# A minibinder against a PadR family transcriptional regulator

The target, a PadR family regulator from the Terrabacteria group: MSIDRDMRSGSTTILVLTLLQEQPMYGYQIVKEIARRSGGYFQFKEGTLYPALHRLERDGLISAEWRAESNAPKRKYYVLTEKGRDELEHSTEAWRTFSRKLLDLLGGDETAPEGTR

The starting minibinder, 93 residues long: SGAERRRNRRHARRFVQAVLDALDGDPRAFDRIEFGLLALAEIPRVRPALVRIQRLAERLERRQARGLGATPRARRLLDRALRVFLREFRRAQ

Structure prediction before any mutation:
Amino acid sequence: MSIDRDMRSGSTTILVLTLLQEQPMYGYQIVKEIARRSGGYFQFKEGTLYPALHRLERDGLISAEWRAESNAPKRKYYVLTEKGRDELEHSTEAWRTFSRKLLDLLGGDETAPEGTR
Amino acid sequence: SGAERRRNRRHARRFVQAVLDALDGDPRAFDRIEFGLLALAEIPRVRPALVRIQRLAERLERRQARGLGATPRARRLLDRALRVFLREFRRAQ
């Protein structure tokens, strides 16, 4: 198990919730926006995105609304719930804390050669 | 554009395969169908076929949730709808 897999999983959740905080979006739209905003760094396929969406929906962090279209397929829009807003806020702060502590540890190794801190 | 047509062909290929996989009982195919429907709906000419395929796929998905497979009629209707989609898609490219 690599740290890259864990970071990608957590990043998917935060990215999706962040986009949905701005407006409701359907799955294809979410894929496009993540790719556009990250300059292609994040390129989610449907096989990765939809399991994450189903998990978020199951956990009550997002909900779905069907919107009808004239002469076009109806669209399943995902909407951030109140629980999802709370989770996004908590996860963002936890990530900042984790990142700060990790950077401190790496710097601590460099600045504390022995017997200190 | 040339890049847009390549992207559209990729979406269409994956979409057709997803519909066929759903007919063969793959429950994960329905996410791929939904993704393809919405990506391809940017092409106005294919929208009527996409609406029909969406309706048929939803019925198939409900049957699979009950442990049932595609009926011969459902297969025929989806096969026909796919042929219409491909004809209109080629005309749009």

The site has two parts. The target's helices supply a largely aromatic surface made of Tyr28, Val31, Lys32, Glu46, Tyr50 and His54, with Tyr26 on an adjoining loop. Beside it, another target loop carries Ala72, Pro73 and Lys74 and leads into a strand at Arg75. The binder lays its second helix across the aromatic surface and its third against this loop.

All structures and changes in binding described here are the predictions of a computational model, not experimental observations. Each candidate makes one or more replacements in the binder and is compared with the parent sequence, the best design up to that point.

## The Pro73 loop and the backbone around target Gly27

Gln54Phe is predicted to be very harmful. In the parent sequence, Gln54 rests against target Pro73 and hydrogen-bonds to the backbone of target Lys74. A phenyl ring cannot make that bond, which may explain the loss, but the candidate cannot be placed reliably on the target, so its contacts are unknown.

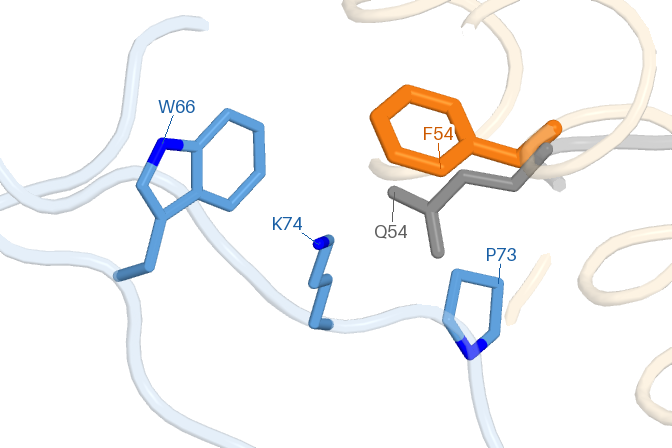
Gln54Phe is overlaid on the parent's pose near target Trp66, Pro73 and Lys74, with the old side chain gray, the new one orange and target residues blue. Only one of the repeated predictions is pictured each time, with dashes for its possible hydrogen bonds; a bond that most other predictions lack is treated as absent in the text.

Leu38Glu/Val51Ala is predicted to be helpful and becomes the parent sequence. Leu38, on the second helix, lies against target Tyr26 and Arg75. Glu38 stays against Tyr26 and adds hydrogen bonds to target Tyr50 and the backbone of target Gly27 and Tyr28. Those two residues begin a helix, where exposed backbone NH groups generally suit a carboxylate. Ala51 touches target Ala72 and Pro73 just as valine does, while binder His11 and Glu42 gain contact with target Tyr28. The new hydrogen bonds are a plausible source of the gain, although neither replacement is tested alone.

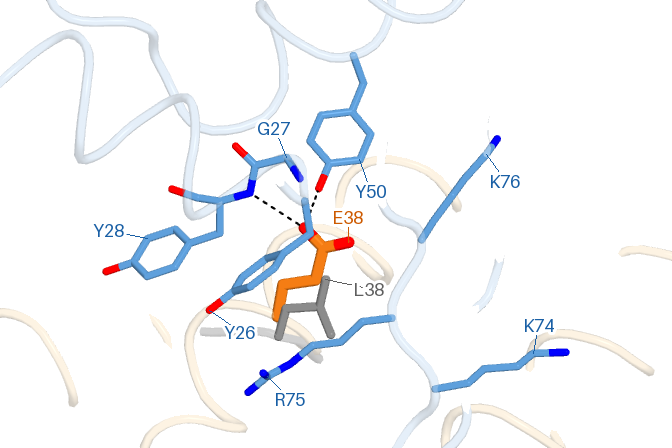
Leu38Glu is shown among target Tyr26, Gly27, Tyr28, Tyr50 and Arg75.

## Around target His54 and Lys74

Phe30Tyr is predicted to be harmless, with no real gain, so the parent sequence stays. Neither ring makes lasting contact with the target from this second-helix position, and the added hydroxyl apparently finds no partner there.

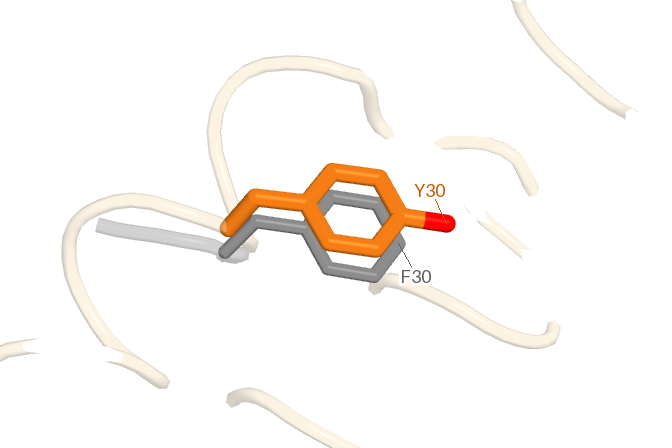
Phe30Tyr is shown with no target residue close enough to draw.

Asp31Leu/Pro48Gln is predicted to be severely damaging. In the parent, Asp31 sits against target Tyr50 and hydrogen-bonds to target His54, while Pro48 on the third helix touches target Asn71. No dependable binding arrangement emerges for the candidate. Losing a polar contact or a rigid proline could each matter, and this pair cannot separate them.

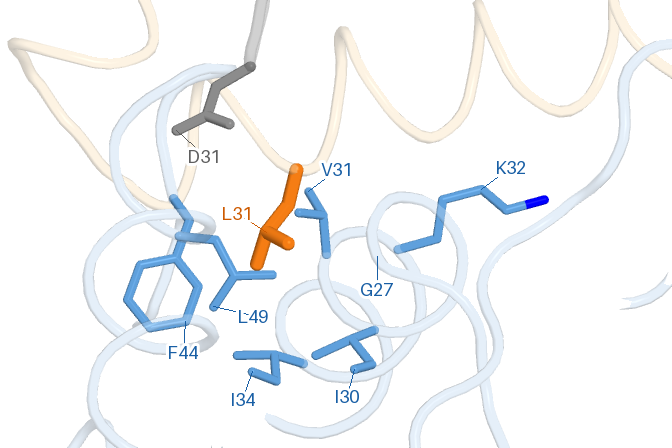
Asp31Leu is overlaid on the parent's pose, with target Gly27, Val31, Lys32 and Leu49 among the residues drawn.

Gln54Glu is predicted to be very harmful. Glutamate keeps the contacts with target Pro73 and Lys74, including the backbone hydrogen bond. Elsewhere, binder Asp31 loses its bond to target His54, and binder Glu42 gains one to target Tyr26. The local contacts do not explain so large a penalty. One possibility is that this spot suits a neutral amide, which can both donate and accept hydrogen bonds, better than a carboxylate, which only accepts.

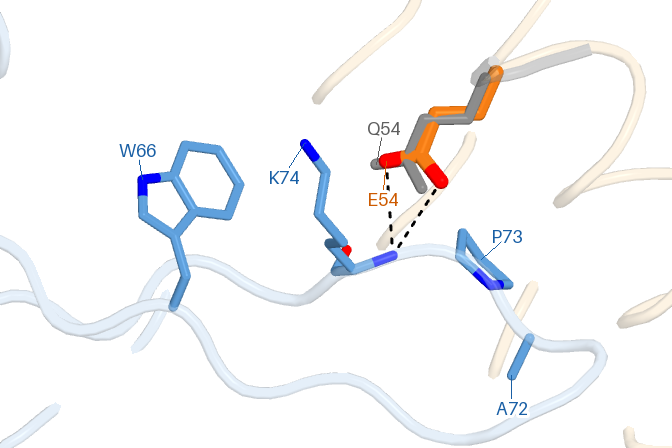
Gln54Glu is shown beside target Trp66, Ala72, Pro73 and Lys74.

## The binder's outer helices and the contacts with target Tyr28 and Pro73

Arg7Lys/Leu20Glu is predicted to be advantageous, and both replacements are carried forward. Both lie on the first helix. Position 7 only grazes target Tyr28 with either side chain, and position 20 has no persistent target contact before or after. The interface contacts offer no explanation for this gain.

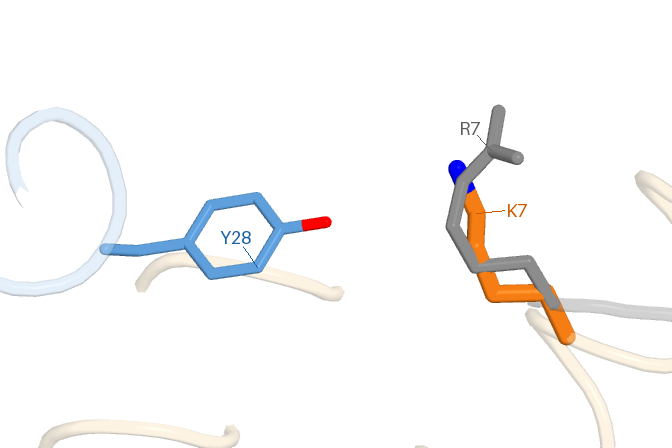
Arg7Lys is shown near target Tyr28.

Arg14Lys/Leu50Phe is predicted to be strongly damaging. Position 14, on the first helix, gives up a glancing contact with target Glu46. Phe50, on the third, still meets target Pro73, but the binder shifts. Its Ala41 leaves Pro73, and its Glu42 loses a salt bridge with target Lys32. The bulkier ring may act as a wedge, though either replacement could contribute.

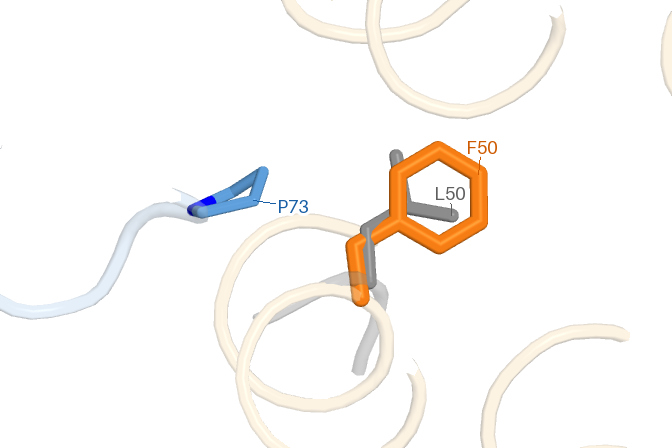
Leu50Phe is shown against target Pro73.

Ala39Leu/Leu50Pro is predicted to be very harmful. The parent's Ala39 lies against target Tyr28 and its Leu50 against target Pro73, whereas the candidate's placement is too uncertain to interpret. Proline lacks the backbone NH that a helix uses for hydrogen bonding, and leucine may crowd the tyrosine, so either could be responsible.

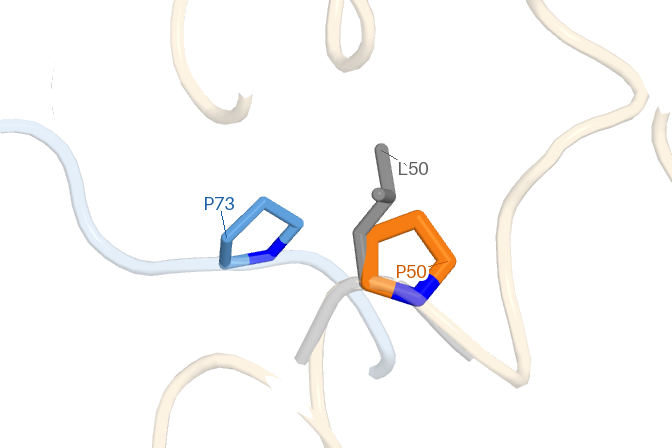
Leu50Pro is overlaid on the parent's pose beside target Pro73.

Arg91Glu is predicted to be tolerated, changing little, and is not kept. This fourth-helix position has no stable contact with the target in either form, which probably explains why even a charge reversal makes so little difference.

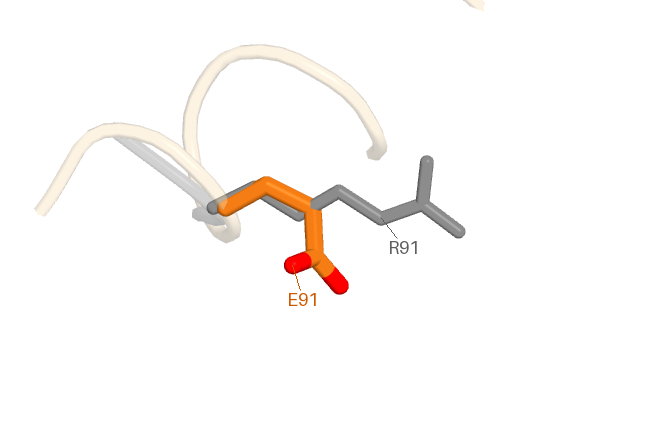
Arg91Glu is shown with no target residue within drawing range.

Ala39Val/Glu42Asp is predicted to be harmless but brings no advance, leaving the parent sequence in place. Val39 maintains the contact with target Tyr28. The shorter Asp42 leaves target Tyr28 and Lys32 and forms a salt bridge with target Arg75 instead. Binder Glu38 also settles against target Tyr50, and binder Arg47 against target Pro73. The new contacts may roughly repay the lost ones.

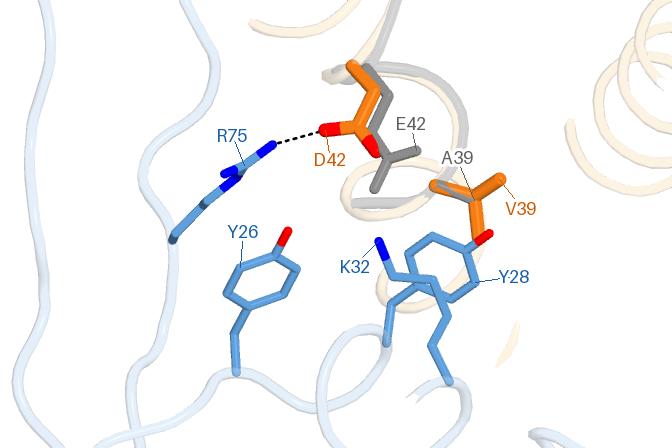
Ala39Val/Glu42Asp is shown with target Tyr26, Tyr28, Lys32 and Arg75.

Leu50Phe alone is predicted to be harmful. The ring keeps leucine's contact with target Pro73, but binder Ala41 again loses that proline, and binder Ala51 loses target Ala72. Binder Glu42 switches from target Lys32 to Arg75. Extra bulk at position 50 therefore seems to disturb its neighbors' fit against the loop. The penalty is smaller than for Arg14Lys/Leu50Phe, suggesting that Arg14Lys adds to the damage in that pair.

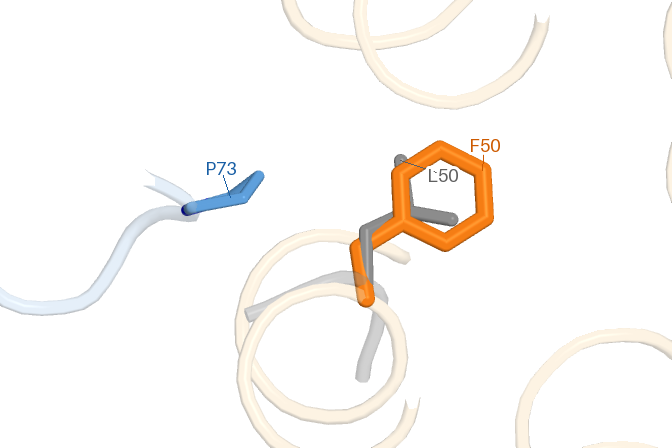
Leu50Phe is shown next to target Pro73.

Gln54Glu, now tried in the parent carrying Lys7 and Glu20, is again predicted to be severely damaging. Glu54 retains the contact with target Pro73 and the bond to the backbone of target Lys74, though it no longer nestles against that lysine. So modest a change hardly accounts for the result, but the repeat supports a preference for the neutral amide.

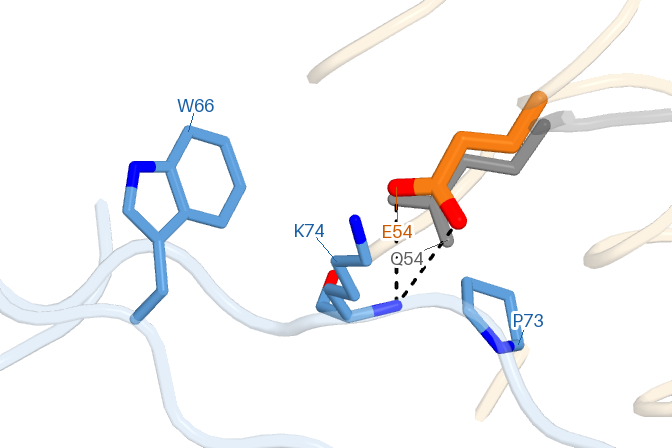
Gln54Glu is shown with target Trp66, Pro73 and Lys74.

## From target Tyr50 to Trp66 and the neighboring loop

Glu34Gln is predicted to be helpful and joins the parent sequence. Glu34, on the second helix, leans on target Tyr50, whereas Gln34 meets target Trp66 and hydrogen-bonds to the backbone of target Lys74. Nearby, binder Phe35 gains target Gly27, binder Leu37 reaches target Pro73, and binder Glu38 trades its bond to target Tyr50 for one to the backbone of target Lys76. The amide's ability to donate a hydrogen bond may help seat this helix against the loop.

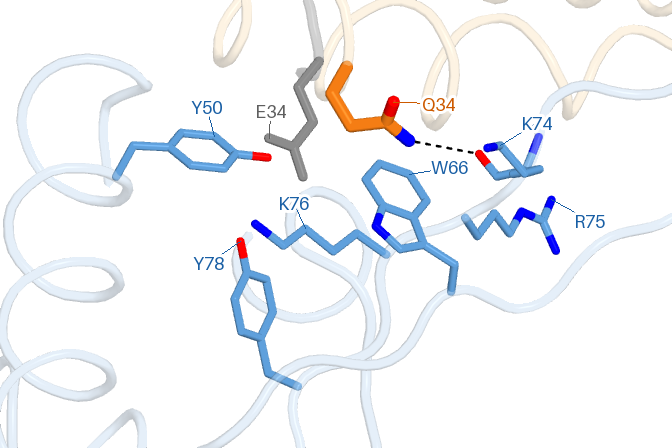
Glu34Gln is shown among target Tyr50, Trp66, Lys74 and Lys76.

On its own, Asp31Leu is predicted to be damaging. Leucine still touches target Tyr50 but loses both the close fit and the hydrogen bond with target His54. Binder Phe35 also leaves target Gly27, while binder Glu38 regains its bond to Tyr50. Hydrophobic contact apparently cannot stand in for a polar partner to the histidine.

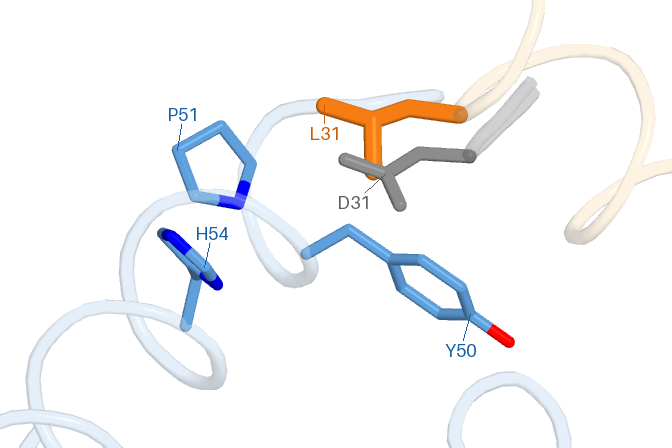
Asp31Leu is shown beside target Tyr50, Pro51 and His54.

Phe35Gln/Leu37Trp is predicted to be very harmful. Phe35 spans target Gly27, Tyr28, Val31, Glu46 and Tyr50, of which glutamine keeps only Tyr50. Trp37 touches target Pro73 as leucine does. Binder Gln34 and Glu38 lose their bonds to the target backbone at Lys74 and Lys76 and turn to Tyr50. Emptying the phenylalanine's pocket is a likely cause, but the large tryptophan may share the blame.

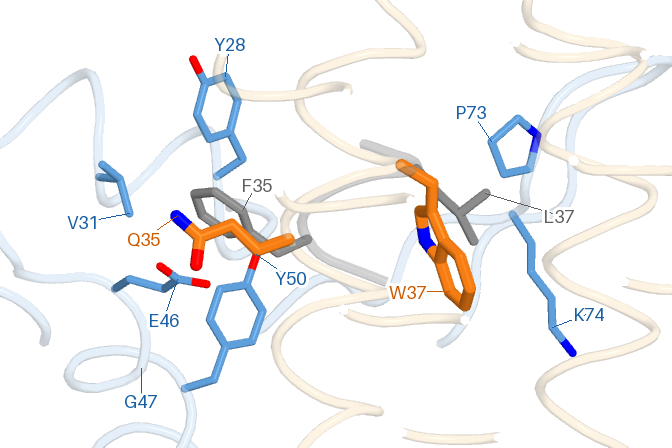
Phe35Gln/Leu37Trp is shown with target Tyr28, Val31, Glu46, Tyr50 and Pro73.

Ala51Trp is predicted to be tolerated, without benefit, and is not adopted. Alanine touches target Ala72 and Pro73, while tryptophan touches only Ala72. This third-helix position seems to have room for bulk that neighboring position 50 lacks.

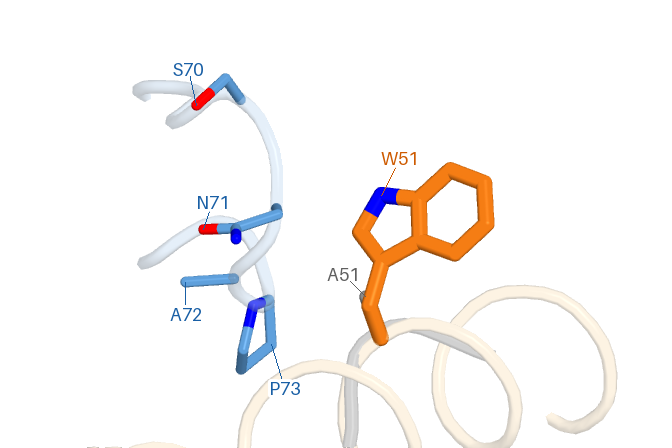
Ala51Trp is shown along target Ser70, Asn71, Ala72 and Pro73.

Gln34Glu/Arg73Glu is predicted to be harmful. Glu34 returns to target Tyr50, giving up target Trp66 and Lys74, and the neighboring contacts gained with glutamine disappear. Binder position 73, on the fourth helix, has no lasting target contact either way. The result mirrors Glu34Gln and so points to position 34, although an effect of Arg73Glu cannot be excluded.

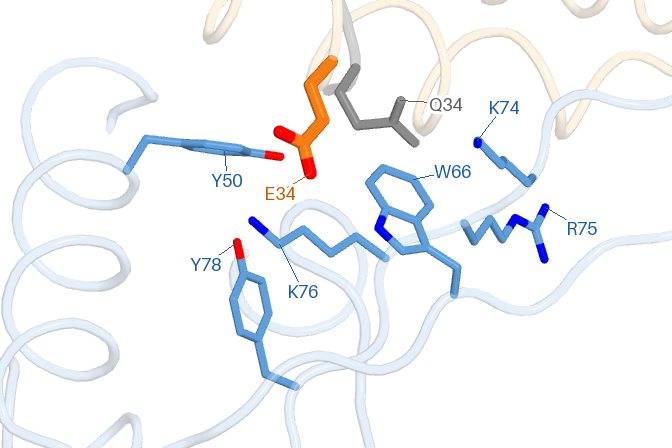
Gln34Glu is shown among target Tyr50, Trp66, Lys74 and Lys76.

Phe35Trp/Pro48Gln is predicted to be severely damaging. In the parent, Phe35 occupies the pocket between target Tyr28 and Tyr50, and Pro48 just brushes target Asn71. The candidate yields no trustworthy bound structure. Tryptophan may be too large for the pocket, but both candidates containing Pro48Gln fail in this way, so the cause remains open.

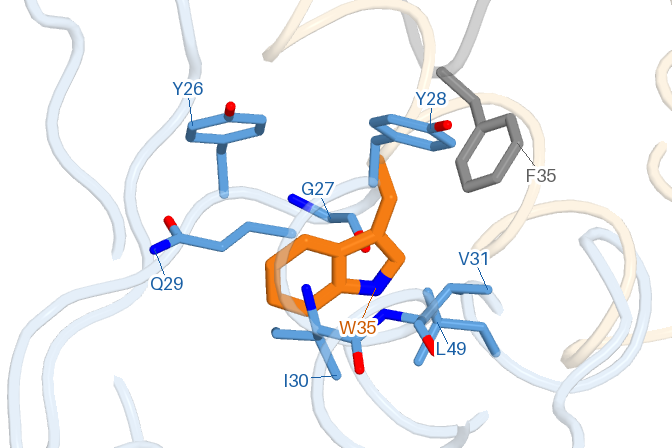
Phe35Trp is overlaid on the parent's pose near target Tyr26, Gly27, Tyr28 and Val31.

## The whole interface

The best design carries Arg7Lys/Leu20Glu/Glu34Gln/Leu38Glu/Val51Ala. It is predicted to be far better than the starting design, and its interface is modelled with confidence.

Its sequence: SGAERRKNRRHARRFVQAVEDALDGDPRAFDRIQFGLEALAEIPRVRPALARIQRLAERLERRQARGLGATPRARRLLDRALRVFLREFRRAQ

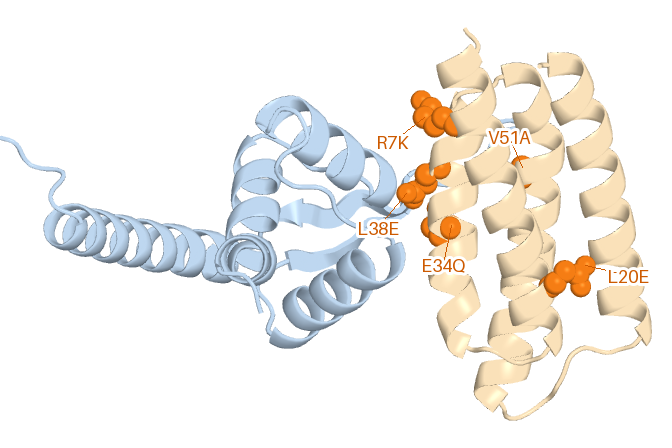
The final complex is shown with the target pale blue, the binder pale orange and the side chains that differ from the start as orange spheres.

The predictions favor a binder that combines a fitted hydrophobic center with hydrogen bonds to the target's backbone. On the second helix, they favor Phe35 between target Tyr28 and Tyr50, Asp31 beside target His54, and Glu38 reaching the backbone of target Gly27, Tyr28 and Lys76. The evidence for positions 35 and 38 comes only from paired replacements. At binder positions 34 and 54, they favor glutamine, with both residues bonding to the backbone of target Lys74.

Around these, binder Leu37, Ala41 and Leu50 enclose target Pro73. A small side chain at binder position 39 and an acid at 42 suit target Tyr28 and the nearby positive charges, while binder positions 30, 51 and 91 accept the changes tried.

The predictions argue against glutamate at binder position 34 or 54, phenylalanine at 50 or 54, and leucine at 31. With less certainty about the individual cause, they also discourage replacing Phe35 or Pro48, or putting proline at position 50.